Q: The target is the anaerobic benzoate catabolism transcriptional regulator from Coriobacteriia, perhaps one domain of it: MDVDKKRALLGSAIRERREAQGLSQQKLALMVGSSKSHIWRIETGRVSVGLDDLGRIADALDARVRDLIRF
The binder is a nanobody, numbered straight along its chain like the target, and it starts as: EVQLVESGGGTVQPGGSLRLSCEVSGTTFSINAYGWDRQAPGKQRELVATIMRGDRTWYADSVKGRFAISRDKDKNTVYLEMNNLKPEDTAVYYCDVDEAGPYDDGDRTSWGQGTQVTVSS

In silico complex, binder last:
């Protein structure tokens, strides 16, 4: 599986969990020390996500990192 | 239009406690996520607590174990209980709401006018 597909799968997993909790991208960004535009790029598969950011996002969404990995 | 009215701020000594209230109107209370933010003089606004759909909560590390966010749907009110207050907790505290909408819209979050909390010896 190429990297673009992996980023898209991770991004959609994050978005689905965020929306299920009623959180805006801005609120998630504040929870993890990021920006709304960075969360948007992650959710749309436009950037890679570092391990530390991924961990913070998983914690903010009450998920394990492995729960966000669909590949 | 959503409105948020904060109350319960004041001046306390270190180690003291306060309970903030946020009355919410103009929206369907139960479907939204809510939060408390604070801004100290010369600093950026900081999210300190969130309560999400299903009443799951999140706290910033700086307040974890000392602050508790909750809500009462019968009163359309969000609360922040603040215990073991420290001078660095001194700030204006704002209630916020995330309303449902397109996730790529500009401003989906609304804030109230704020209530002052001062922790001083």
């Amino acid at each position: 599986m190429d990297v673009d597909k992996k980023r898209a799968l991770l991004g959609s997993a994050i978005r689905e969990r965020r929306e299920a909790q009623g959180l805006s991208q801005q609120k998630l960004a504040l929870m993890v020390g990021s920006s709304k535009s960075h969360i948007w790029r992650i959710e749309t598969g436009r950037v890679s996500v570092g391990l530390d950011d991924l961990g913070r996002i998983a914690d903010a969404l009450d998920a394990r990192v492995r729960d966000l990995i669909r590949f | 239009e959503v409105q948020l009215v904060e109350s319960g701020g004041g001046t306390v000594q270190p180690g003291g406690s306060l309970r903030l209230s946020c009355e919410v109107s103009g929206t369907t209370f139960s479907i939204n996520a809510y939060g408390w933010d604070r801004q100290a003089p010369g600093k950026q606004r900081e999210l300190v607590a969130t309560i999400m759909r299903g009443d799951r909560t999140w706290y910033a590390d700086s307040v974890k174990g000392r602050f508790a966010i909750s809500r009462d749907k019968d009163k359309n009110t969000v609360y922040l209980e603040m215990n073991n207050l420290k001078p660095e907790d001194t700030a204006v505290y704002y209630c916020d709401v995330d309303e449902a909408g397109p996730y790529d819209d500009g401003d989906r979050t609304s804030w109230g006018q704020g209530t002052q909390v001062t922790v001083s010896s």
Structures and binding outcomes alike are computed estimates, not measurements. The first mutant is R53->F/R56->V, both in CDR2. R53 pairs backbone to backbone with the target's Q21 and packs on it; R56's side chain hydrogen-bonds to Q21 and to the backbone of A60, and packs on D62. Would this be a gain or a loss for binding?

A: A loss, by prediction. F53 still packs on Q21 but the backbone pairing goes, and V56 keeps only D62. Probably the nonpolar side chains cannot replace the arginines' polar contacts, though the pair doesn't show which edit matters more. The baseline stays as it was.

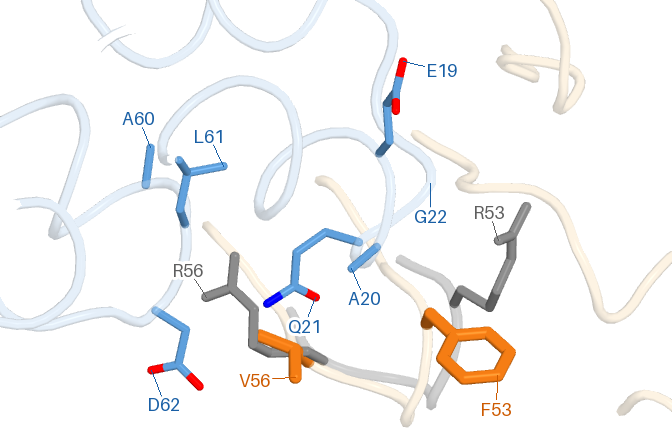
R53->F/R56->V, with target residues E19 to G22 and A60 to D62; old side chains are gray, new ones orange and the target's blue. Here and below, any dashes link polar atoms that lie close in one sampled model; the text goes by what most predictions agree on, which may be fewer bonds.

Q: Next, A33->V/E99->R. A33, in CDR1, just grazes the target's Q21, G22 and L23; E99, in CDR3, has no steady contact. Stronger binder, weaker binder, or no change?

A: No change is predicted. V33 packs on G22, while R99 still meets nothing. M52 and R53 lose contacts with Q21, and R108 loses its bond to the backbone of G22. The small gain in packing may offset those losses. The baseline is unchanged.

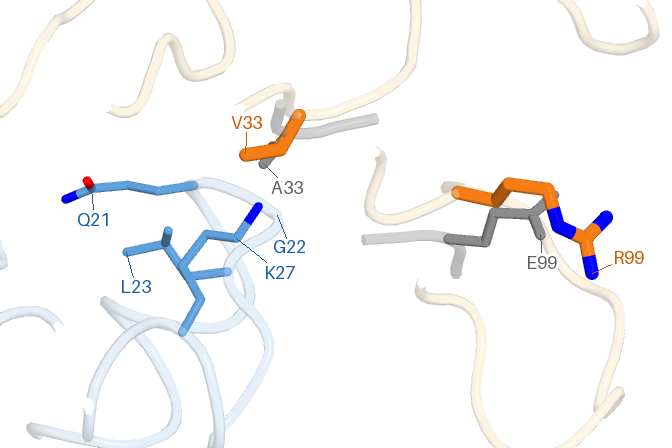
A33->V/E99->R, with target residues Q21, G22, L23 and K27.

Q: D98->V/Y103->F, both in CDR3. D98 hydrogen-bonds to the side chain and backbone of the target's S24, and forms a salt bridge with K27. Y103 has no steady contact. Does this mutant favour binding?

A: It is predicted to disfavour it. V98 still packs on S24 and K27, but the hydrogen bonds and salt bridge are gone, as valine has neither charge nor polar group. That likely hurts, though Y103->F came along and R108 also loses its contacts. The baseline stands.

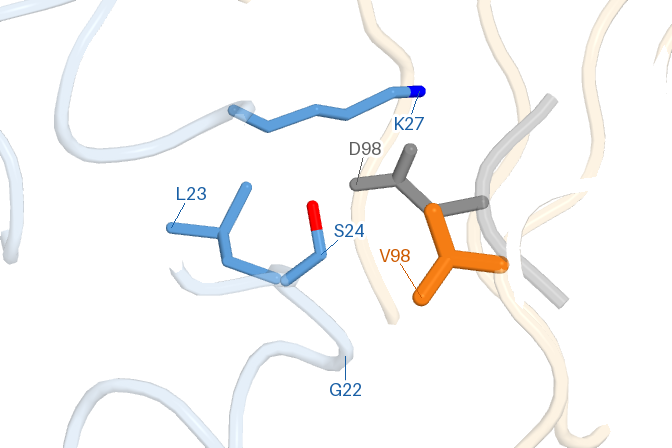
D98->V, with target residues G22, L23, S24 and K27.

Q: Y103->D/R108->Y, again in CDR3. Y103 still touches nothing steadily. R108 hydrogen-bonds to the backbone of the target's G22 and packs on S24, but sits near the like-charged R18. A gain or a loss?

A: Neither one, the model predicts. Y108 and D103 both lack steady contacts, while D107 now packs on S24. Leaving R18's like charge may make up for what R108 gave. The baseline doesn't move.

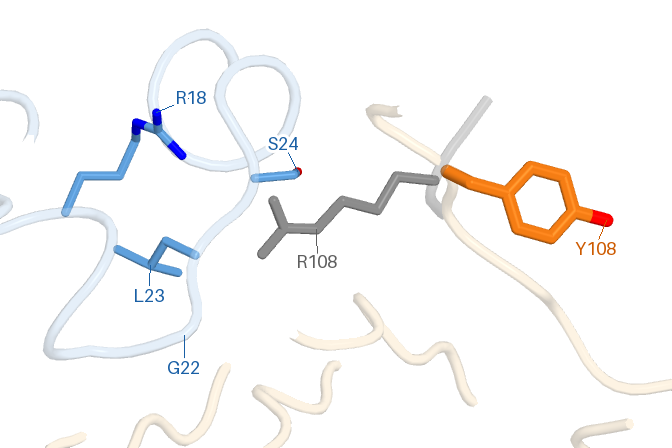
R108->Y, with target residues R18, G22, L23 and S24.

Q: G35->N/D104->E. G35, in CDR1, lightly touches the target's K27; D104, in CDR3, lightly touches K36. Which bin: stronger, weaker, or no change?

A: Weaker binder, as predicted. N35 packs on K27, D37 gains a salt bridge with K27, and E104 only brushes W40. R108 loses its contacts with G22 and S24. With gains and losses mixed, the contacts don't really explain the result. The baseline remains the starting design.

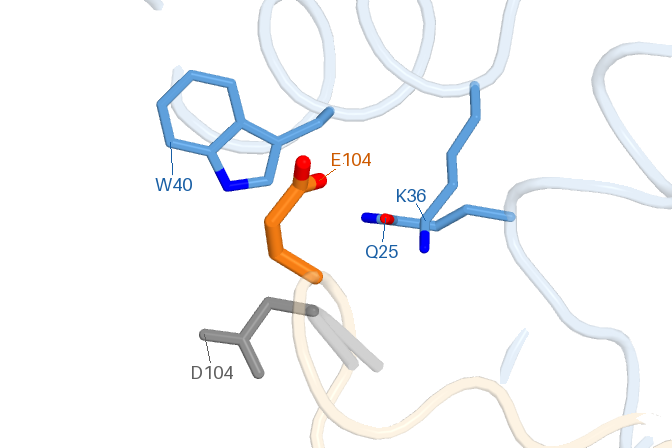
D104->E, with target residues Q25, K36 and W40.

Q: R108->L/T109->I, neighbours in CDR3. R108 has the contacts already described, with the target's G22, S24 and R18; T109 merely brushes S24. Does this pair favour or disfavour binding?

A: It favours binding, the prediction says. I109 packs on Q26 and K27, and Y103 now reaches E19 and L23. L108 only skims S24, and D98 loses its salt bridge with K27. The larger nonpolar side chain at 109 plausibly helps, but the edits came together. Both are carried into the new baseline.

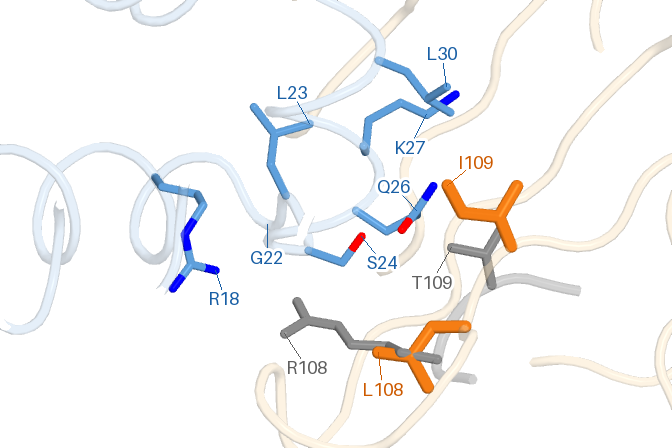
R108->L/T109->I, with target residues R18, G22, L23, S24, Q26, K27 and L30.

Q: On that baseline, T28->I/I109->T. T28, in CDR1, has no steady contact; I109 packs on the target's Q26 and K27. Would this be a gain or a loss?

A: A loss, by prediction. T109 goes back to brushing S24, and I28 touches nothing steadily. D98 recovers its salt bridge with K27, but that isn't enough. Lost nonpolar packing at 109 is the likely reason, although T28->I is not ruled out. The baseline keeps I109.

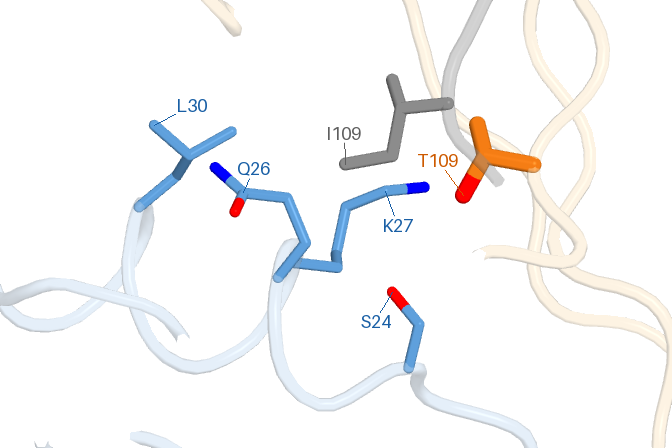
I109->T, with target residues S24, Q26, K27 and L30.

Q: D96->W/D98->M, in CDR3. D96 forms a salt bridge with the target's K27; D98 hydrogen-bonds to S24 and packs on S24 and K27. Stronger binder, weaker binder, or no change?

A: Weaker binder, and by a wide predicted margin. The model finds no reliable placement, so there are no new contacts to read. Probably K27 misses the negative charge that neither tryptophan nor methionine can offer. The baseline holds.

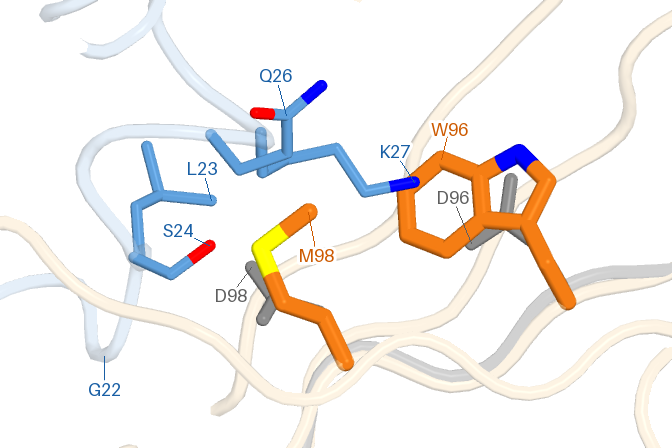
D96->W/D98->M, laid onto the earlier design's pose, with target residues G22, L23, S24, Q26 and K27.

Q: E99->R alone, in CDR3. E99 makes no steady contact with the target. Does the edit favour binding?

A: It is predicted to do neither. R99 touches nothing steadily either, which fits. Y103 does lose its packing on the target's E19, L23 and S24, apparently at little cost. The baseline is kept.

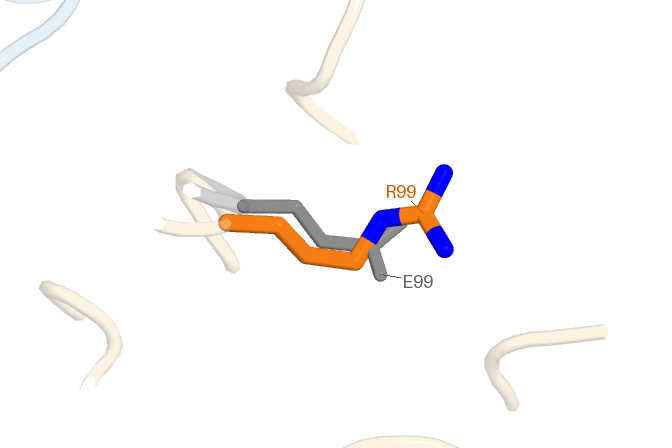
E99->R, where no target residue is close enough to be drawn.

Q: R56->A, in CDR2. R56's side chain hydrogen-bonds to the target's Q21 and to the backbone of A60, and packs on Q21 and D62. A gain or a loss?

A: A gain, by prediction. A56 keeps only the packing on D62. Around it, T50 packs on M31, M52 on Q21 and W58 on A60, while Y103 loses E19 and L23. The smaller side chain may let its neighbours settle better. As the only edit, it earns the credit, and A56 joins the baseline.

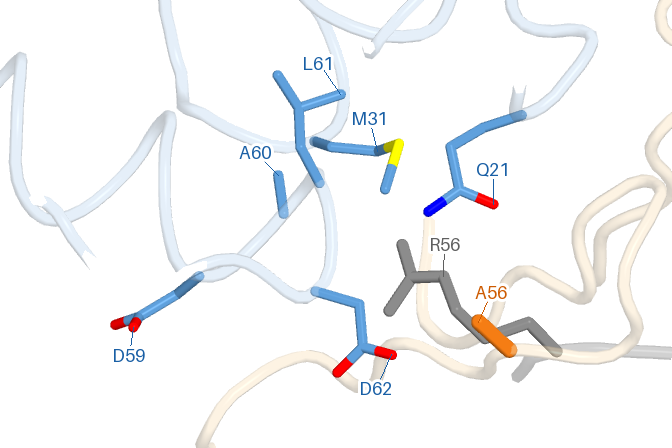
R56->A, with target residues Q21, M31, D59, A60, L61 and D62.

Q: D55->G, also in CDR2, where D55 has no steady contact with the target. Which bin?

A: No change, the model predicts. G55 makes no steady contact either, so there is little at the interface to alter. The baseline stays.

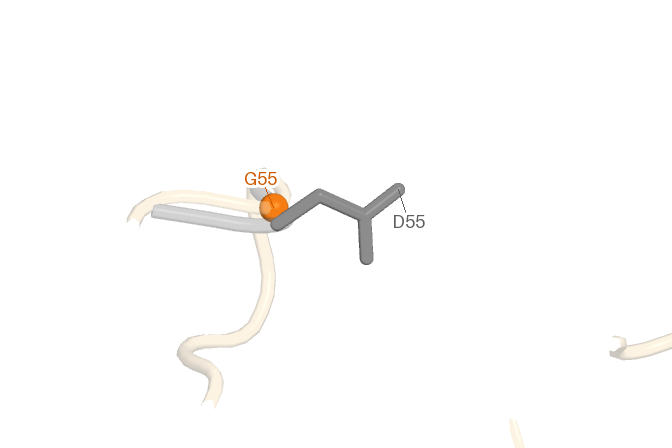
D55->G, where no target residue is close enough to be drawn.

Q: D104->Q, in CDR3. In this baseline D104 forms salt bridges with the target's R15 and R18 and packs on Q25, but lies near the like-charged E19 and E43. Favourable or not?

A: Neither, as predicted. Q104 has no steady contact at all. Giving up the attraction to the arginines also removes the repulsion from the glutamates, and the two may roughly cancel. The baseline keeps D104.

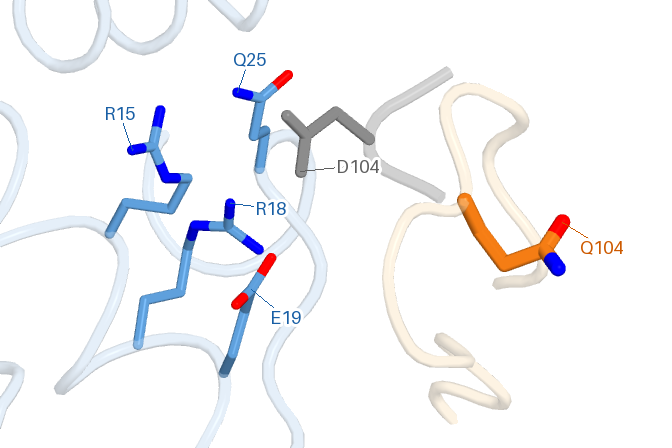
D104->Q, with target residues R15, R18, E19 and Q25.

Q: R53->Y/D96->F. R53's side chain now hydrogen-bonds to the backbone of the target's E19 and packs on Q21 and G22, while its backbone pairs with that of Q21. D96 holds its salt bridge with K27. A gain or a loss?

A: A loss, and a large one in the prediction. No trustworthy pose emerges. Phenylalanine cannot answer K27's charge, which may contribute, but the pair doesn't separate the two edits. The baseline is untouched.

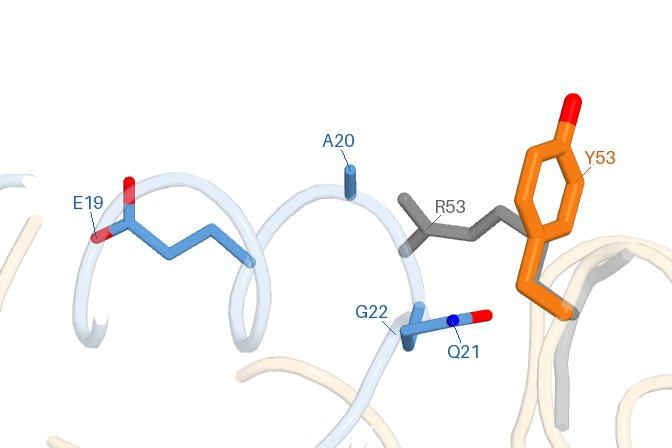
R53->Y, laid onto the earlier design's pose, with target residues E19, A20, Q21 and G22.

Q: T50->R, in CDR2, where T50 packs on the target's M31. Stronger binder, weaker binder, or no change?

A: Weaker binder, with a large predicted drop and no dependable pose. Arginine brings bulk and positive charge to a spot beside nonpolar M31 and near K27, a likely mismatch. T50 stays in the baseline.

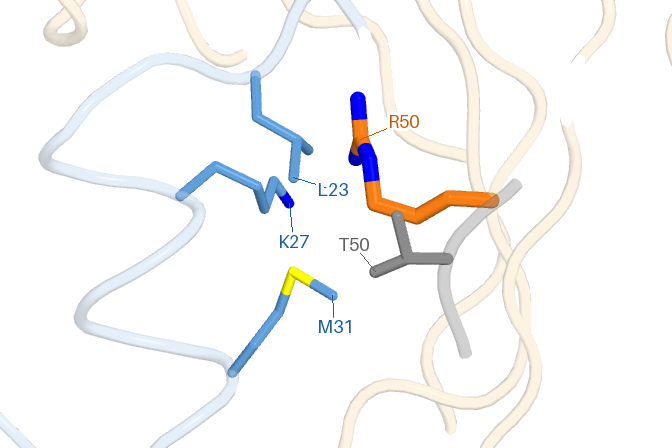
T50->R, with target residues L23, K27 and M31.

Q: R53->S on its own. R53 has the same contacts with the target's E19, Q21 and G22 as before. Does serine favour or disfavour binding?

A: It strongly disfavours it, by prediction. S53 keeps the backbone pairing with Q21, and its side chain hydrogen-bonds to the backbone of A20 and Q21. What disappears is the packing on Q21 and G22, so serine is probably too small here. The baseline keeps R53.

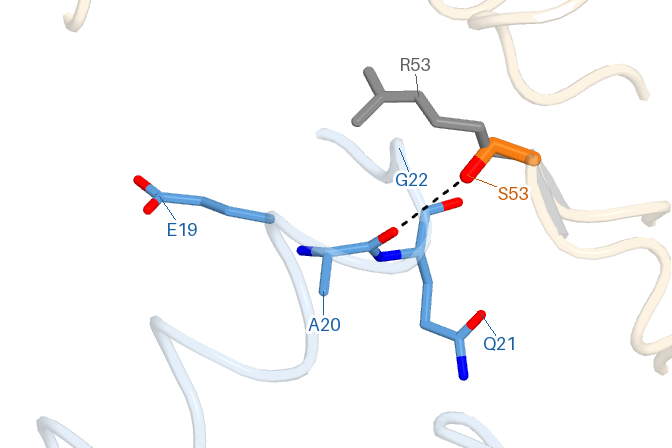
R53->S, with target residues E19, A20, Q21 and G22.

Q: D98->E/D105->K, in CDR3. D98 hydrogen-bonds to the target's S24 and packs on S24 and K27; D105 lightly touches K36. A gain or a loss?

A: A loss, again large in the prediction. E98 reproduces all of D98's listed contacts, while K105 has none. L47 loses L30, and T50 loses M31. A positive charge facing K36's side of the target may hurt, but the contacts don't settle which edit is responsible. The baseline stands.

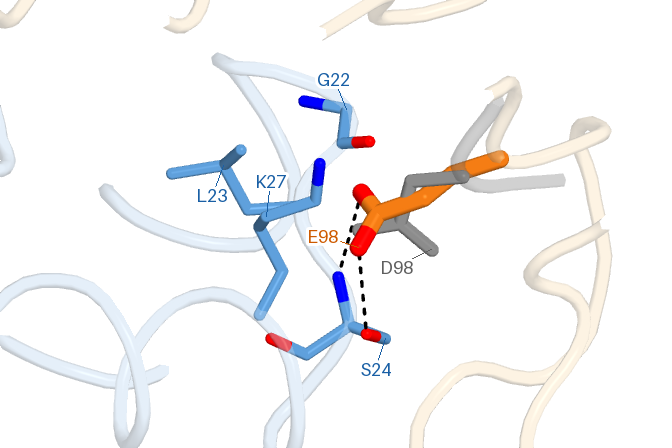
D98->E, with target residues G22, L23, S24 and K27.

Q: T50->Y/D104->E. T50 packs on the target's M31; D104 has its salt bridges with R15 and R18. Which bin?

A: Weaker binder, by a wide predicted margin, and without a usable pose. Tyrosine's bulk at 50 is a plausible cause, yet D104->E changed too. Neither edit enters the baseline.

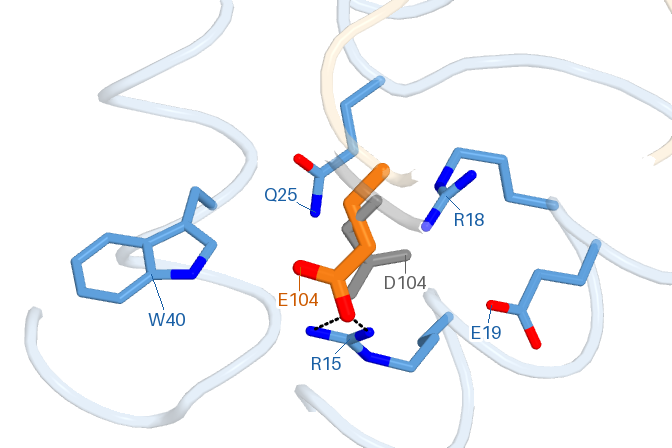
D104->E, with target residues R15, R18, E19, Q25 and W40.

Q: E99->R once more, now on the baseline with A56. E99 still has no steady contact with the target. Does it matter here?

A: It does neither good nor harm, the model predicts. R99 also stays clear of steady contact, so a change of charge there seems to go unnoticed. The baseline is unchanged.

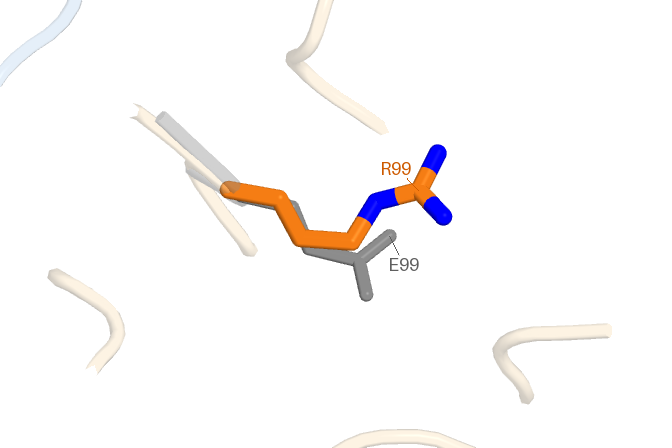
E99->R in the later baseline, where no target residue is close enough to be drawn.

Q: Y34->W/D107->M. Y34, in CDR1, lightly touches the target's K27; D107, in CDR3, packs on Q26. A gain or a loss?

A: A loss, and a large one as predicted. W34 touches K27 as lightly as before, and M107 only grazes S24. I109 loses K27, A56 loses D62 and R53 loses G22, against new contacts from N32 and M52. The contact between this loop and the target's helix seems disturbed, but the edits can't be told apart.

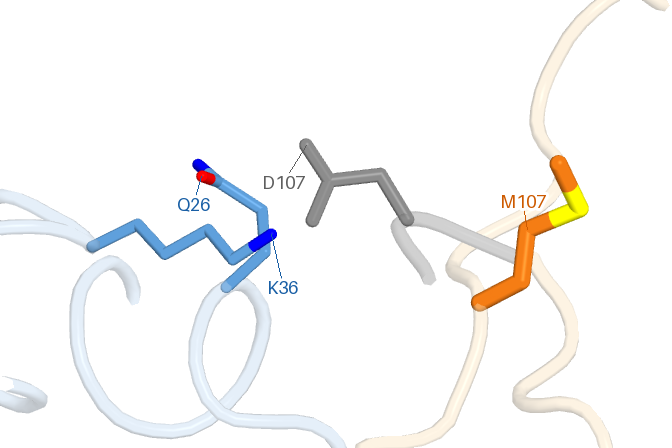
D107->M, with target residues Q26 and K36.

Q: Which design ends up as the overall best?

A: The baseline carrying R56->A, R108->L and T109->I. It is predicted to bind far better than the start, though its modelled interface is only moderately confident. Its sequence: EVQLVESGGGTVQPGGSLRLSCEVSGTTFSINAYGWDRQAPGKQRELVATIMRGDATWYADSVKGRFAISRDKDKNTVYLEMNNLKPEDTAVYYCDVDEAGPYDDGDLISWGQGTQVTVSS

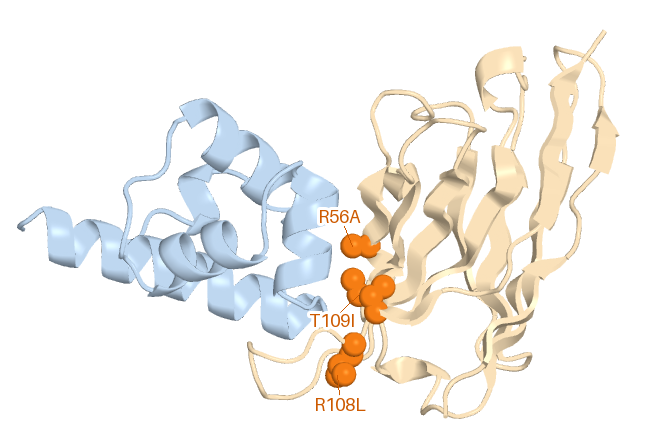
The whole final complex, target pale blue and binder pale orange, with the side chains that differ from the start as orange spheres.

Q: So what does this target want from a binder?

A: The predictions favour acids facing K27: aspartate at 96 and at 98, where D98 also bonds to S24. Every replacement tried there lost, even glutamate at 98, though always alongside another edit. They favour arginine at 53, long enough to pack on Q21 and G22 while bonding to the backbone of E19; serine alone was costly.

At 50 they favour a small side chain beside M31. Arginine alone failed badly, and tyrosine failed in a pair. At 56, small alanine beats arginine. At 109, a nonpolar isoleucine over Q26 and K27 looks better than threonine, with the doubt that both tests were paired. Arginine at 108 seems dispensable. L47 and W58 supply nonpolar contact around M31, but were never varied.

Positions 55 and 99 look free to change, and 104 tolerates glutamine. What to avoid is bulk or positive charge at 50, loss of the acids near K27, and a shortened side chain at 53.